# Mutating an antibody Fv against a Spirochaetales thioredoxin family protein

The target is a thioredoxin family protein from a Spirochaetales bacterium, or possibly one domain of it.

Target sequence: MESSALSEIRTWVDDNQLTLLVFTTPDCGVCNALKPKIEQLAEGHELLQVRYVDMEATPEIAGQYGVFAVPVYILSVQGREAIRFARYFGVHEIEDAVERYSSLLQDN

Starting Fv, with heavy (H:) and light (L:) chains each numbered sequentially: VH: EVQLQQSGAELVKPGASVKISCKASGYTFTDYDMNWVKQSRGKSLEWIGYIYPEDGNTNYNQRFKGKATLTVDKSSSTAYIQLNSLTSEDSAVYYCARLDYSKDLGMDYWGQGTSVTVSS VL: DIVMTQTTSSLSASLGDRVTISCRASQDISDGLNWYQQKPDGTVKLLLYYASKLQSGVPSRFSGSGSGTDYSLTISNLEPEDIATYYCQQLIDLPETFGGGTKLEIK

Computed backbone of the complex, before any changes:
């Protein structure tokens, strides 16, 4: 069953060429440390749109994406999930993926 | 109380392998990443990698790929590091340390360390 | 790799002193920095995480400050049990990396 909040996120993913969906909580130390880096990344990539999901406020959205711990970063390209980052990543991997997909989108 | 108890010191010959254990108690073993850290005599700490006990997935520092293998036994709440093809450069103290990546940035509990000496 | 630099490798101080230990990252780490204490017997403890947050059970005479690339650990009112080596660490990017350590001795 799909809530209006989940539908809103899915529409946003569909409406944008490059989206980064970020699952966080207020007390996540890693999330807080990475947030300025992610915002810098978005400033440097015109196509990239970023949206944050607070798992404590809307746990049903996290469940629908199969997200059980934070942080998780889901990069979607033209409405489809291309890659997700959880547990086994460094911040440079997110940056490299965004650069790669931004370049591919601009080549066409 | 959270404790990480490591196996005892090892004296080994060049070319051999060694396997160090880290037995966890006082917490839910599968809720935390287990990290391994190397410290050569008089030098800094060097991160080897981590393993997530719930699913056994690993991440290694590139410098230790092929040298170190991380495993867990969930039934005994024990993490292991195996070091292969030992040389004198592998002589060091090896620590296990737990981390909740999602909530903290710090390794909040460490094992006592295991000394490995590779004889010349 | 993010390089963590502690330019002071050892320092001596008197009981009751205030000491400051510096750590610099090769790039902005956005407070994603920890401090560890390693006692002479090899025992390692987390002191501070997220640059300035005090780990449970750590005395309030320990404090952290800094931002961006430059961070400090301060020990006020130095006590004998503070004889140790202090390491900074980042883990916002892989591989995780540590500073070279600063050994603190009591005169």
């Amino acid at each position: 069953m799909e809530s209006s909040a989940l539908s809103e996120i899915r529409t946003w993913v569909d409406d944008n060429q490059l989206t980064l969906l970020v699952f966080t909580t207020p007390d996540c130390g890693v999330c807080n440390a990475l947030k300025p880096k992610i915002e810098q990344l978005a400033e440097g990539h015109e196509l990239l749109q970023v949206r944050y999901v607070d798992m404590e406020a809307t746990p049903e959205i996290a469940g629908q994406y199969g997200v059980f711990a934070v942080p998780v970063y889901i990069l979607s390209v033209q409405g489809r999930e291309a890659i997700r980052f959880a547990r086994y990543f460094g911040v440079h991997e997110i940056e490299d993926a965004v650069e790669r997909y931004s370049s591919l989108l601009q080549d066409n | 109380e959270v404790q990480l108890q490591q196996s005892g010191a090892e004296l080994v010959k060049p070319g051999a392998s060694v396997k160090i254990s880290c037995k966890a108690s006082g917490y839910t073993f599968t809720d935390y990443d287990m990290n391994w850290v190397k410290q050569s005599r008089g030098k800094s700490l060097e991160w080897i990698g981590y393993i997530y006990p719930e699913d056994g997935n690993t991440n290694y520092n590139q410098r230790f790929k092929g040298k170190a293998t991380l495993t867990v036994d969930k039934s005994s709440s024990t993490a292991y590091i195996q070091l292969n093809s030992l040389t004198s450069e592998d002589s060091a103290v090896y620590y296990c340390a737990r981390l909740d990546y999602s909530k903290d940035l710090g390794m909040d509990y460490w094992g006592q360390g295991t000394s490995v000496t590779v004889s010349s | 790799d993010i390089v963590m630099t502690q330019t002071t490798s050892s320092l001596s101080a008197s009981l009751g002193d205030r000491v400051t230990i510096s750590c610099r990252a090769s790039q902005d780490i956005s407070d994603g920095l920890n401090w560890y204490q390693q006692k002479p017997d090899g025992t390692v403890k987390l002191l501070l995480y997220y640059a300035s947050k005090l780990q449970s059970g750590v005395p309030s005479r320990f404090s952290g400050s800094g931002s961006g690339t430059d961070y400090s650990l301060t020990i006020s009112n130095l006590e004998p049990e503070d004889i140790a080596t202090y390491y900074c660490q980042q883990l916002i990017d892989l591989p995780e990396t540590f500073g070279g350590g600063t050994k603190l001795e009591i005169k």

Every structure here, and every verdict on whether a mutation helps, hurts or leaves binding alone, is computed rather than measured.

## H:p.Asp104Asn and L:p.Asp93Asn

The first mutant turns two carboxylates into amides. H:Asp104, in CDR-H3, only grazes target Val30. L:Asp93, in CDR-L3, rests against target Gly90, Val91 and His92, hydrogen bonding to the Val91 backbone and to His92.

Computed binding goes down sharply, and the starting design remains the parent. No reliable pose emerges. The richer contacts of L:Asp93 make it the likelier culprit, but the paired mutations cannot be separated.

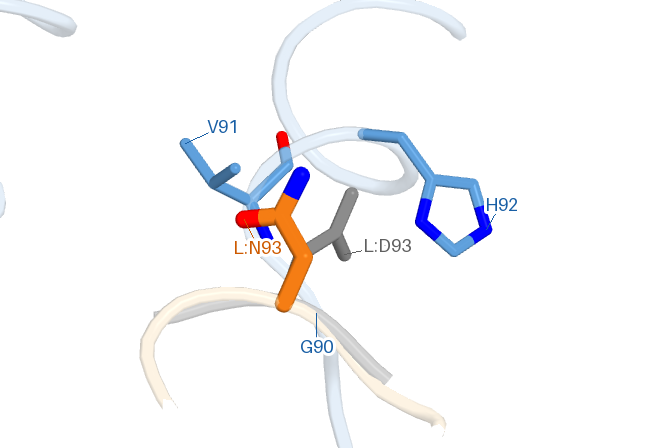
L:p.Asp93Asn beside target Gly90, Val91 and His92, with the old side chain gray, the new one orange and the target blue. These views use one predicted model apiece and draw its polar contacts as dashes; a bond that most other predictions lack is treated as absent in the text.

## L:p.Ile92Val

L:Ile92, also in CDR-L3, sits against target Leu34 and Lys37 and shares a backbone hydrogen bond with target Val91. Valine is one carbon shorter.

The mutant is predicted to bind more weakly and is dropped. Its placement is uncertain, but the shorter side chain may leave the space beside Leu34 underfilled.

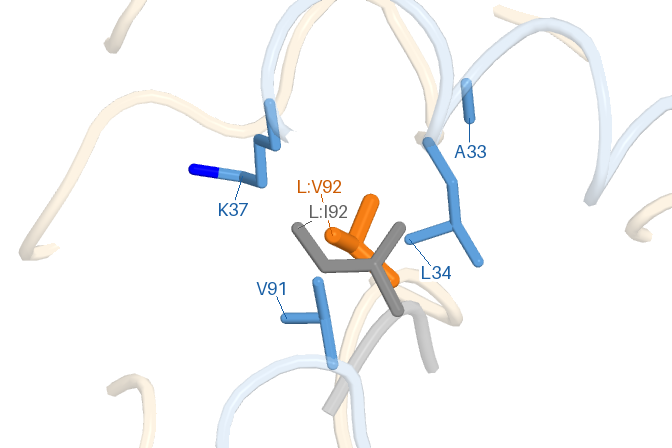
L:p.Ile92Val with target Ala33, Leu34, Lys37 and Val91.

## L:p.Asp93Leu

Leucine, similar in shape but nonpolar, replaces the aspartate that bonds to target Val91 and His92.

The predicted effect is strongly negative, so the aspartate stays. The complex cannot be modelled with confidence. A likely reason is that leucine's side chain cannot accept hydrogen bonds.

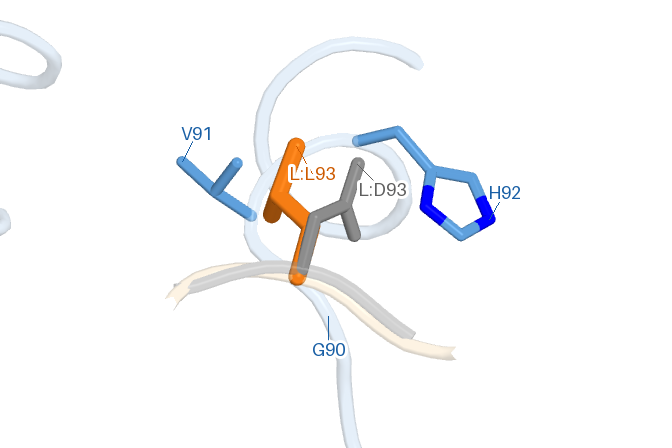
L:p.Asp93Leu with target Gly90, Val91 and His92.

## H:p.Asn59Leu and L:p.Asp93Met

H:Asn59, in CDR-H2, brushes target Tyr88. It becomes leucine, while flexible methionine takes over from L:Asp93 at target Gly90 to His92.

Predicted binding is greatly reduced, and neither mutation is kept. There is no dependable pose to inspect. Losing the aspartate could account for the whole drop, so this says little about H:Leu59.

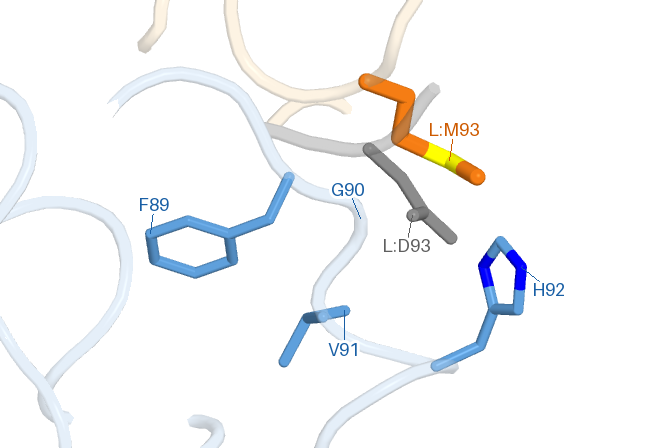
L:p.Asp93Met with target Phe89, Gly90, Val91 and His92.

## L:p.Asp93Gln

Glutamine offers target Val91 and His92 a polar partner that is longer than L:Asp93 and uncharged.

It is predicted to be highly damaging and is discarded, again without a trustworthy pose. Polarity alone appears insufficient. Target Val91 and His92 lie at the start of a helix, where exposed backbone NH groups often suit a short, negatively charged side chain.

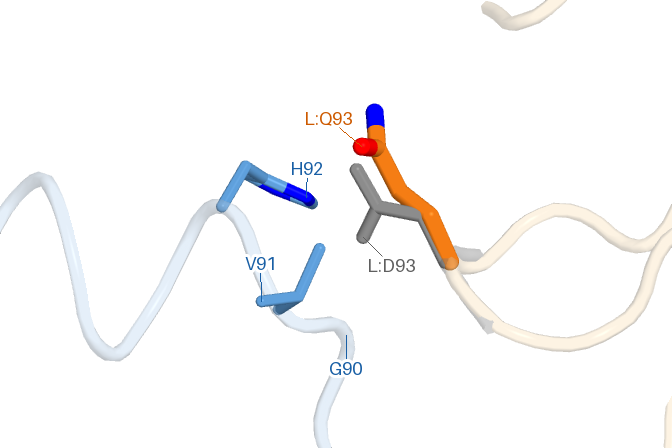
L:p.Asp93Gln with target Gly90, Val91 and His92.

## H:p.Tyr50Phe and L:p.Ser30Thr

H:Tyr50, in CDR-H2, leans on target Tyr88 and hydrogen bonds to the backbone of target Arg87. L:Ser30, in CDR-L1, touches target Ala33. One loses a hydroxyl and the other gains a methyl.

Computed binding goes up, making this the new parent. H:Phe50 gives up the hydrogen bond but still meets Tyr88. L:Thr30 bonds to the Ala33 backbone and reaches target Pro36 and Lys37. A closer fit to that helix plausibly drives the gain, though neither mutation is tested alone.

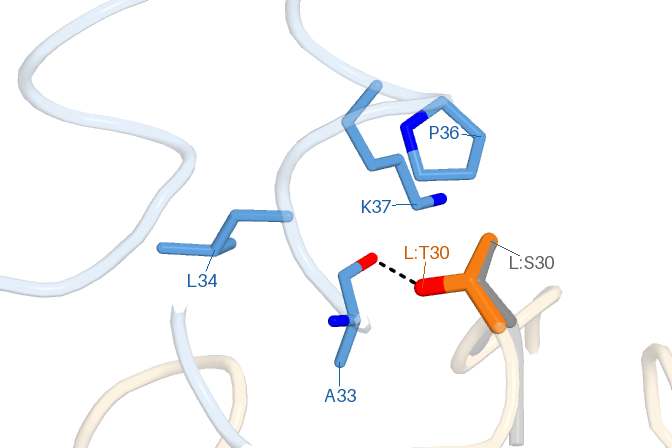
L:p.Ser30Thr with target Ala33, Leu34, Pro36 and Lys37.

## H:p.Tyr52Met and L:p.Tyr50Arg

In this parent, H:Tyr52 of CDR-H2 lies against target Arg87 and Tyr88, and L:Tyr50 of CDR-L2 covers target Asn32 and Ala33. Both rings become flexible chains.

The mutant is predicted to bind far more weakly and is set aside. No convincing pose is found. Losing flat packing surfaces may be responsible, but either mutation could dominate.

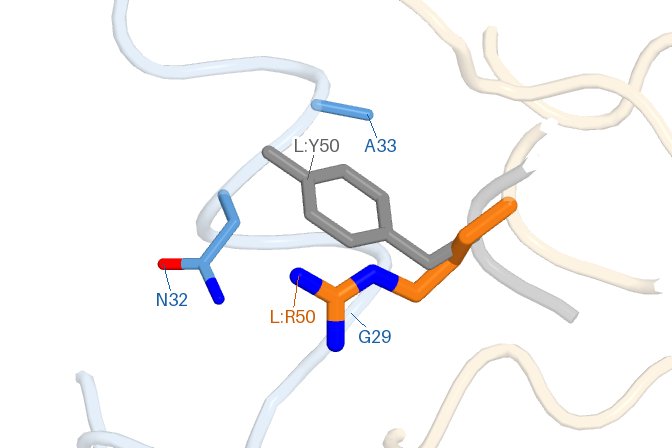
L:p.Tyr50Arg with target Gly29, Asn32 and Ala33.

## H:p.Tyr101Phe

H:Tyr101, in CDR-H3, contacts target Arg87 in the current parent. This mutation removes its hydroxyl.

Predicted binding is essentially unchanged, so the parent stands. Phenylalanine holds on to Arg87 and adds target Pro71, suggesting that the ring does the work.

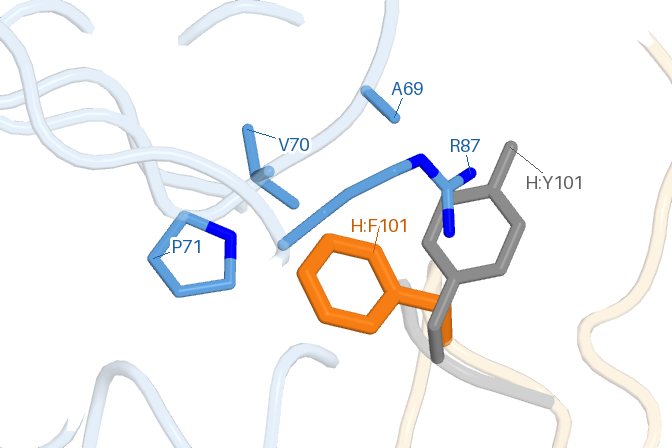
H:p.Tyr101Phe with target Ala69, Val70, Pro71 and Arg87.

## L:p.Asp93Arg

Arginine reverses the charge of L:Asp93 and brings more bulk to its contacts with target Gly90, Val91 and His92.

Computed binding goes down steeply, and the mutant is rejected. It has no reliable pose, but a long cation seems poorly suited to a helix start that accommodates aspartate.

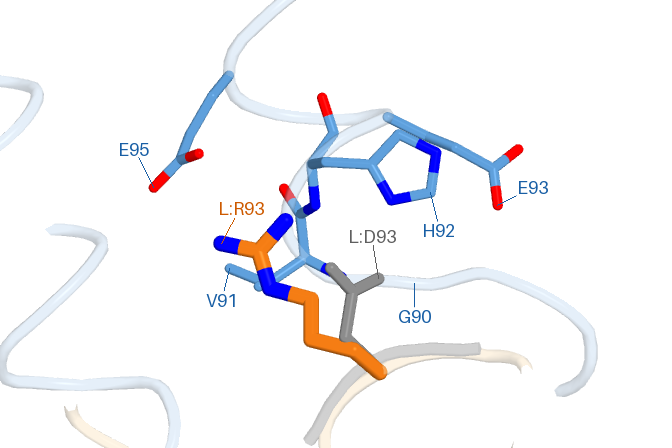
L:p.Asp93Arg with target Gly90, Val91, His92, Glu93 and Glu95.

## H:p.Lys103Phe

H:Lys103, in CDR-H3, makes a backbone-to-backbone hydrogen bond with target Gly29. Here it becomes aromatic.

The mutation is predicted to be tolerated, with no clear gain, and is not adopted. Phenylalanine loses the bond and merely skims target Asp27 and Gly29, so neither that bond nor the lysine looks essential.

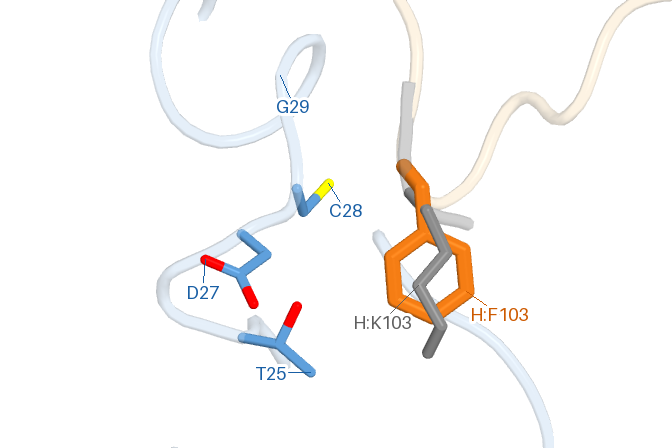
H:p.Lys103Phe with target Thr25, Asp27, Cys28 and Gly29.

## H:p.Tyr52His and L:p.Asp28Ser

A smaller ring replaces H:Tyr52 against target Arg87 and Tyr88. Serine replaces L:Asp28 of CDR-L1, whose backbone bonds to target Lys37.

The predicted effect is negative, and the parent is retained. H:His52 touches and hydrogen bonds to Arg87 but loses Tyr88, while L:Ser28 preserves the backbone bond. The cost could come from reduced packing or from removing a negative charge near Lys37.

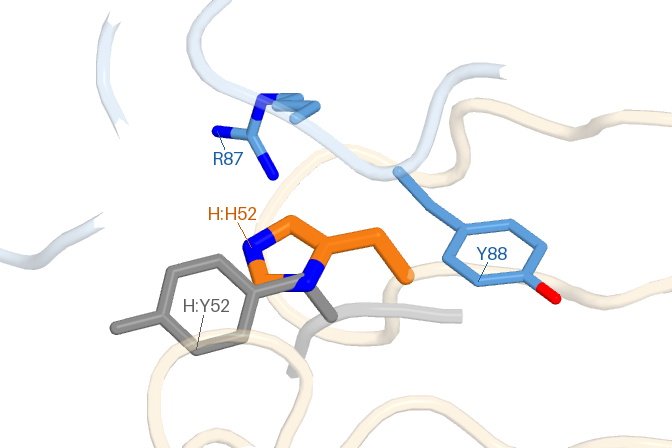
H:p.Tyr52His with target Arg87 and Tyr88.

## H:p.Lys103Gly

Glycine removes the whole side chain of H:Lys103, whose backbone pairs with target Gly29.

Predicted binding stays about level, and the lysine remains. The Gly29 bond survives, and H:Ser102 gains one to the backbone of target Val70. The lysine side chain apparently contributes little.

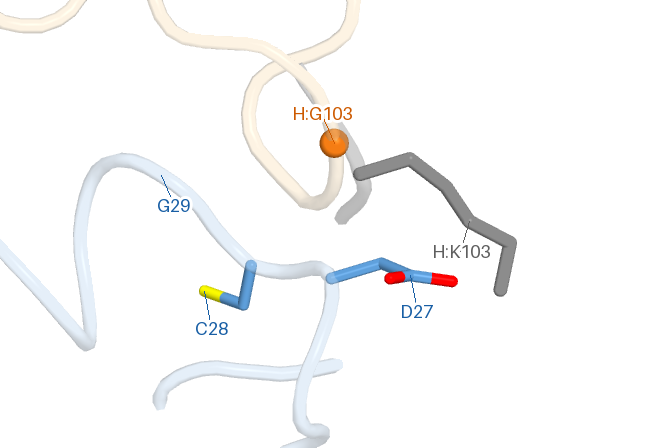
H:p.Lys103Gly with target Asp27, Cys28 and Gly29.

## H:p.Ser102Arg and H:p.Lys103Arg

Two arginines enter CDR-H3, replacing H:Ser102, which rests on target Val70, and H:Lys103, with its bond to target Gly29.

This mutant is predicted to bind more tightly and becomes the parent. Both arginines make only glancing contacts: H:Arg102 with target Thr25 and Phe68 to Val70, and H:Arg103 with a patch including target Asp27 and Glu56.

The surroundings shift too. H:Trp47 and H:Asn59 now pack against target Tyr88, and the H:Tyr60 backbone bonds to it. H:Asn57 lets go of Tyr88, and H:Leu105 leaves target Gly29 and Val30. The gain may reflect this reseating or attraction to the acidic residues, and neither arginine can be credited alone.

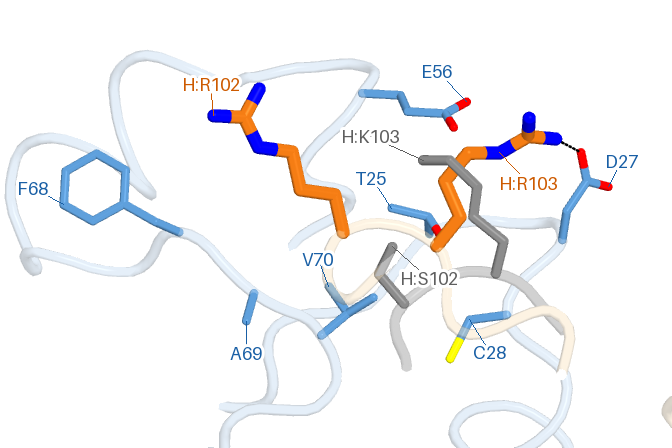
H:p.Ser102Arg and H:p.Lys103Arg with target Thr25, Asp27, Cys28, Glu56, Phe68, Ala69 and Val70.

## H:p.Tyr101Phe in the arginine-bearing loop

H:Tyr101 now lies against target Phe68 and Ala69, with a backbone hydrogen bond to target Val70. Its hydroxyl is removed again.

Predicted binding is improved, and the mutation is carried forward. Phenylalanine keeps those contacts and adds target Arg87, although H:Tyr52 loses Arg87 and H:Asp104 loses a backbone bond to target Gly29. The ring's new, largely nonpolar setting may explain the different result.

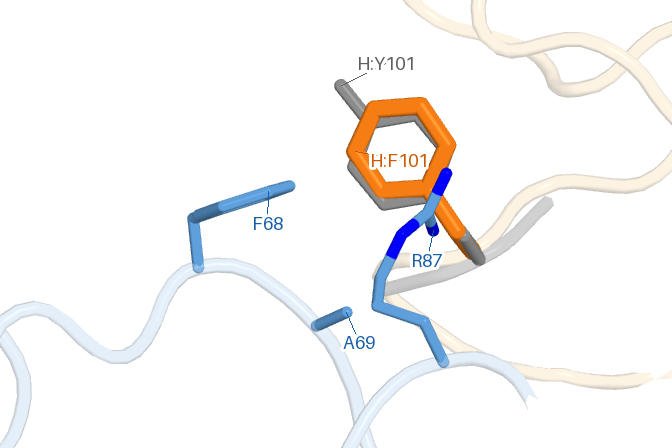
H:p.Tyr101Phe with target Phe68, Ala69 and Arg87.

## L:p.Glu96Lys

L:Glu96, in CDR-L3, has no consistent contact with the target. Lysine flips its charge.

The mutation is predicted to be advantageous and joins the parent. L:Lys96 only brushes target Phe89, which hardly explains the gain. Longer-range attraction to this acidic target is one possibility.

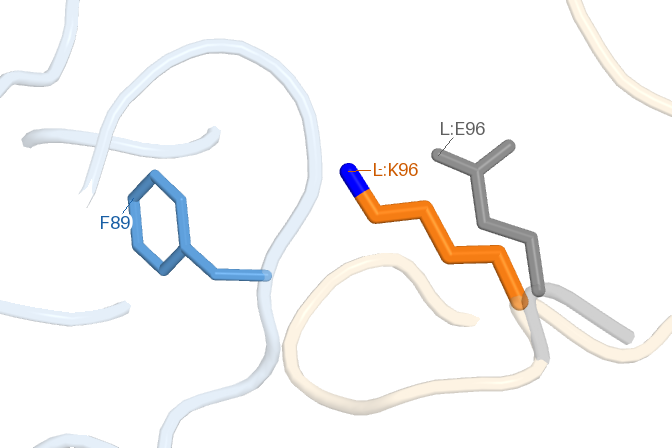
L:p.Glu96Lys with target Phe89.

## H:p.Phe101Tyr

This reversion returns a hydroxyl to H:Phe101, which contacts target Phe68, Ala69 and Arg87 and bonds to the Val70 backbone.

The predicted effect is roughly neutral, so phenylalanine stays. Tyrosine makes the same contacts. Any preference between the two rings therefore seems modest and dependent on context.

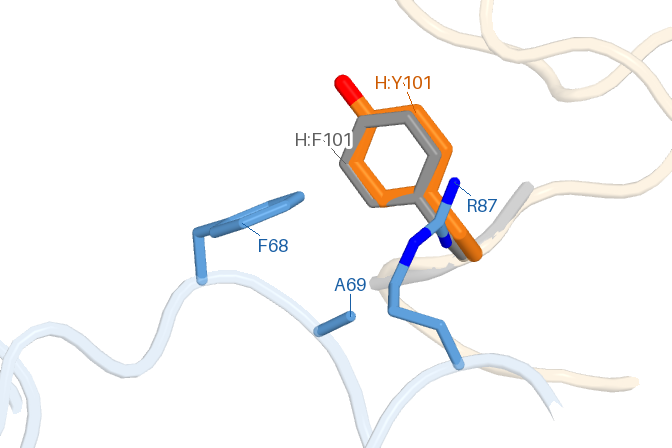
H:p.Phe101Tyr with target Phe68, Ala69 and Arg87.

## H:p.Arg102Asn

H:Arg102 lightly touches target Thr25, Phe68 and Val70. Asparagine is shorter and neutral.

Computed binding goes down, and the arginine is kept. Asparagine grazes the same residues plus target Ala69, and H:Tyr52 regains target Arg87. These contacts do not explain the loss, which may instead involve charge or loop shape.

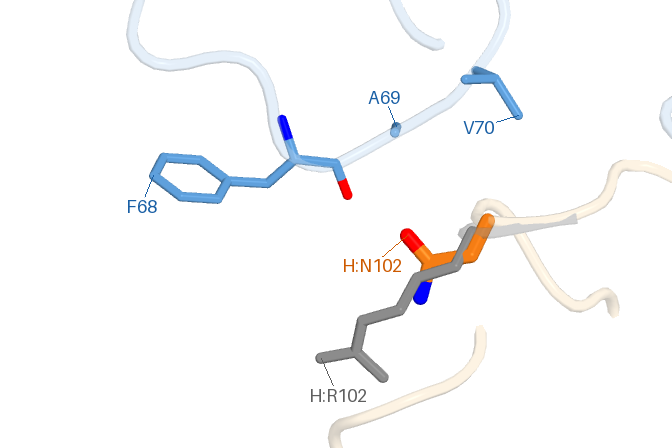
H:p.Arg102Asn with target Phe68, Ala69 and Val70.

## What this target wants from a binder

The best design combines H:p.Tyr50Phe, H:p.Tyr101Phe, H:p.Ser102Arg, H:p.Lys103Arg, L:p.Ser30Thr and L:p.Glu96Lys. It has a confidently modelled interface and is predicted to bind far more tightly than the starting Fv.

Its sequence: VH: EVQLQQSGAELVKPGASVKISCKASGYTFTDYDMNWVKQSRGKSLEWIGFIYPEDGNTNYNQRFKGKATLTVDKSSSTAYIQLNSLTSEDSAVYYCARLDFRRDLGMDYWGQGTSVTVSS VL: DIVMTQTTSSLSASLGDRVTISCRASQDITDGLNWYQQKPDGTVKLLLYYASKLQSGVPSRFSGSGSGTDYSLTISNLEPEDIATYYCQQLIDLPKTFGGGTKLEIK

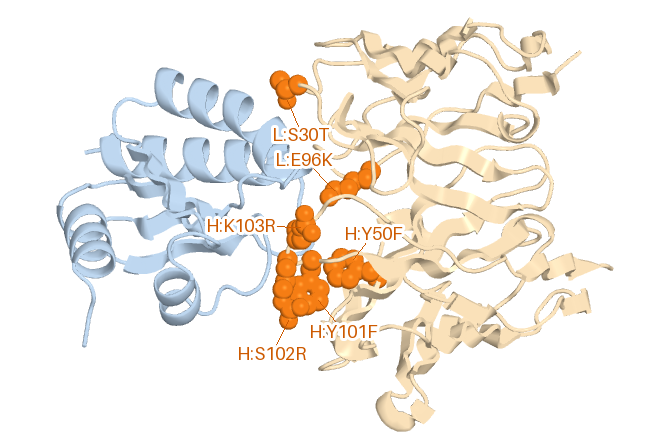
The whole final complex, with the target pale blue, the binder pale orange and side chains that differ from the start as orange spheres.

Above all, the predictions favor L:Asp93 at the helix start formed by target Val91 and His92. Beside it, they favor the full bulk of L:Ile92 against target Leu34. Along that residue's helix, the best design places small, polar L:Thr30 at target Ala33, Pro36 and Lys37, with aromatic L:Tyr50 over Asn32 and Ala33.

On the heavy chain, the models put aromatic rings against target Arg87, Tyr88 and Phe68, supplied by H:Trp47, H:Phe50, H:Tyr52 and H:Phe101. Tyrosine serves about as well at H:101. Salt bridges join H:Asp33 to target Arg87 and H:Arg103 to target Asp27. Positive side chains are also favored at H:102 and L:96, despite their slight contacts.

The predictions argue against replacing L:Asp93, shortening L:Ile92 or exchanging H:Arg102 for asparagine. Replacing H:Tyr52, L:Tyr50 or L:Asp28 also looks risky, though that evidence comes only from paired mutations.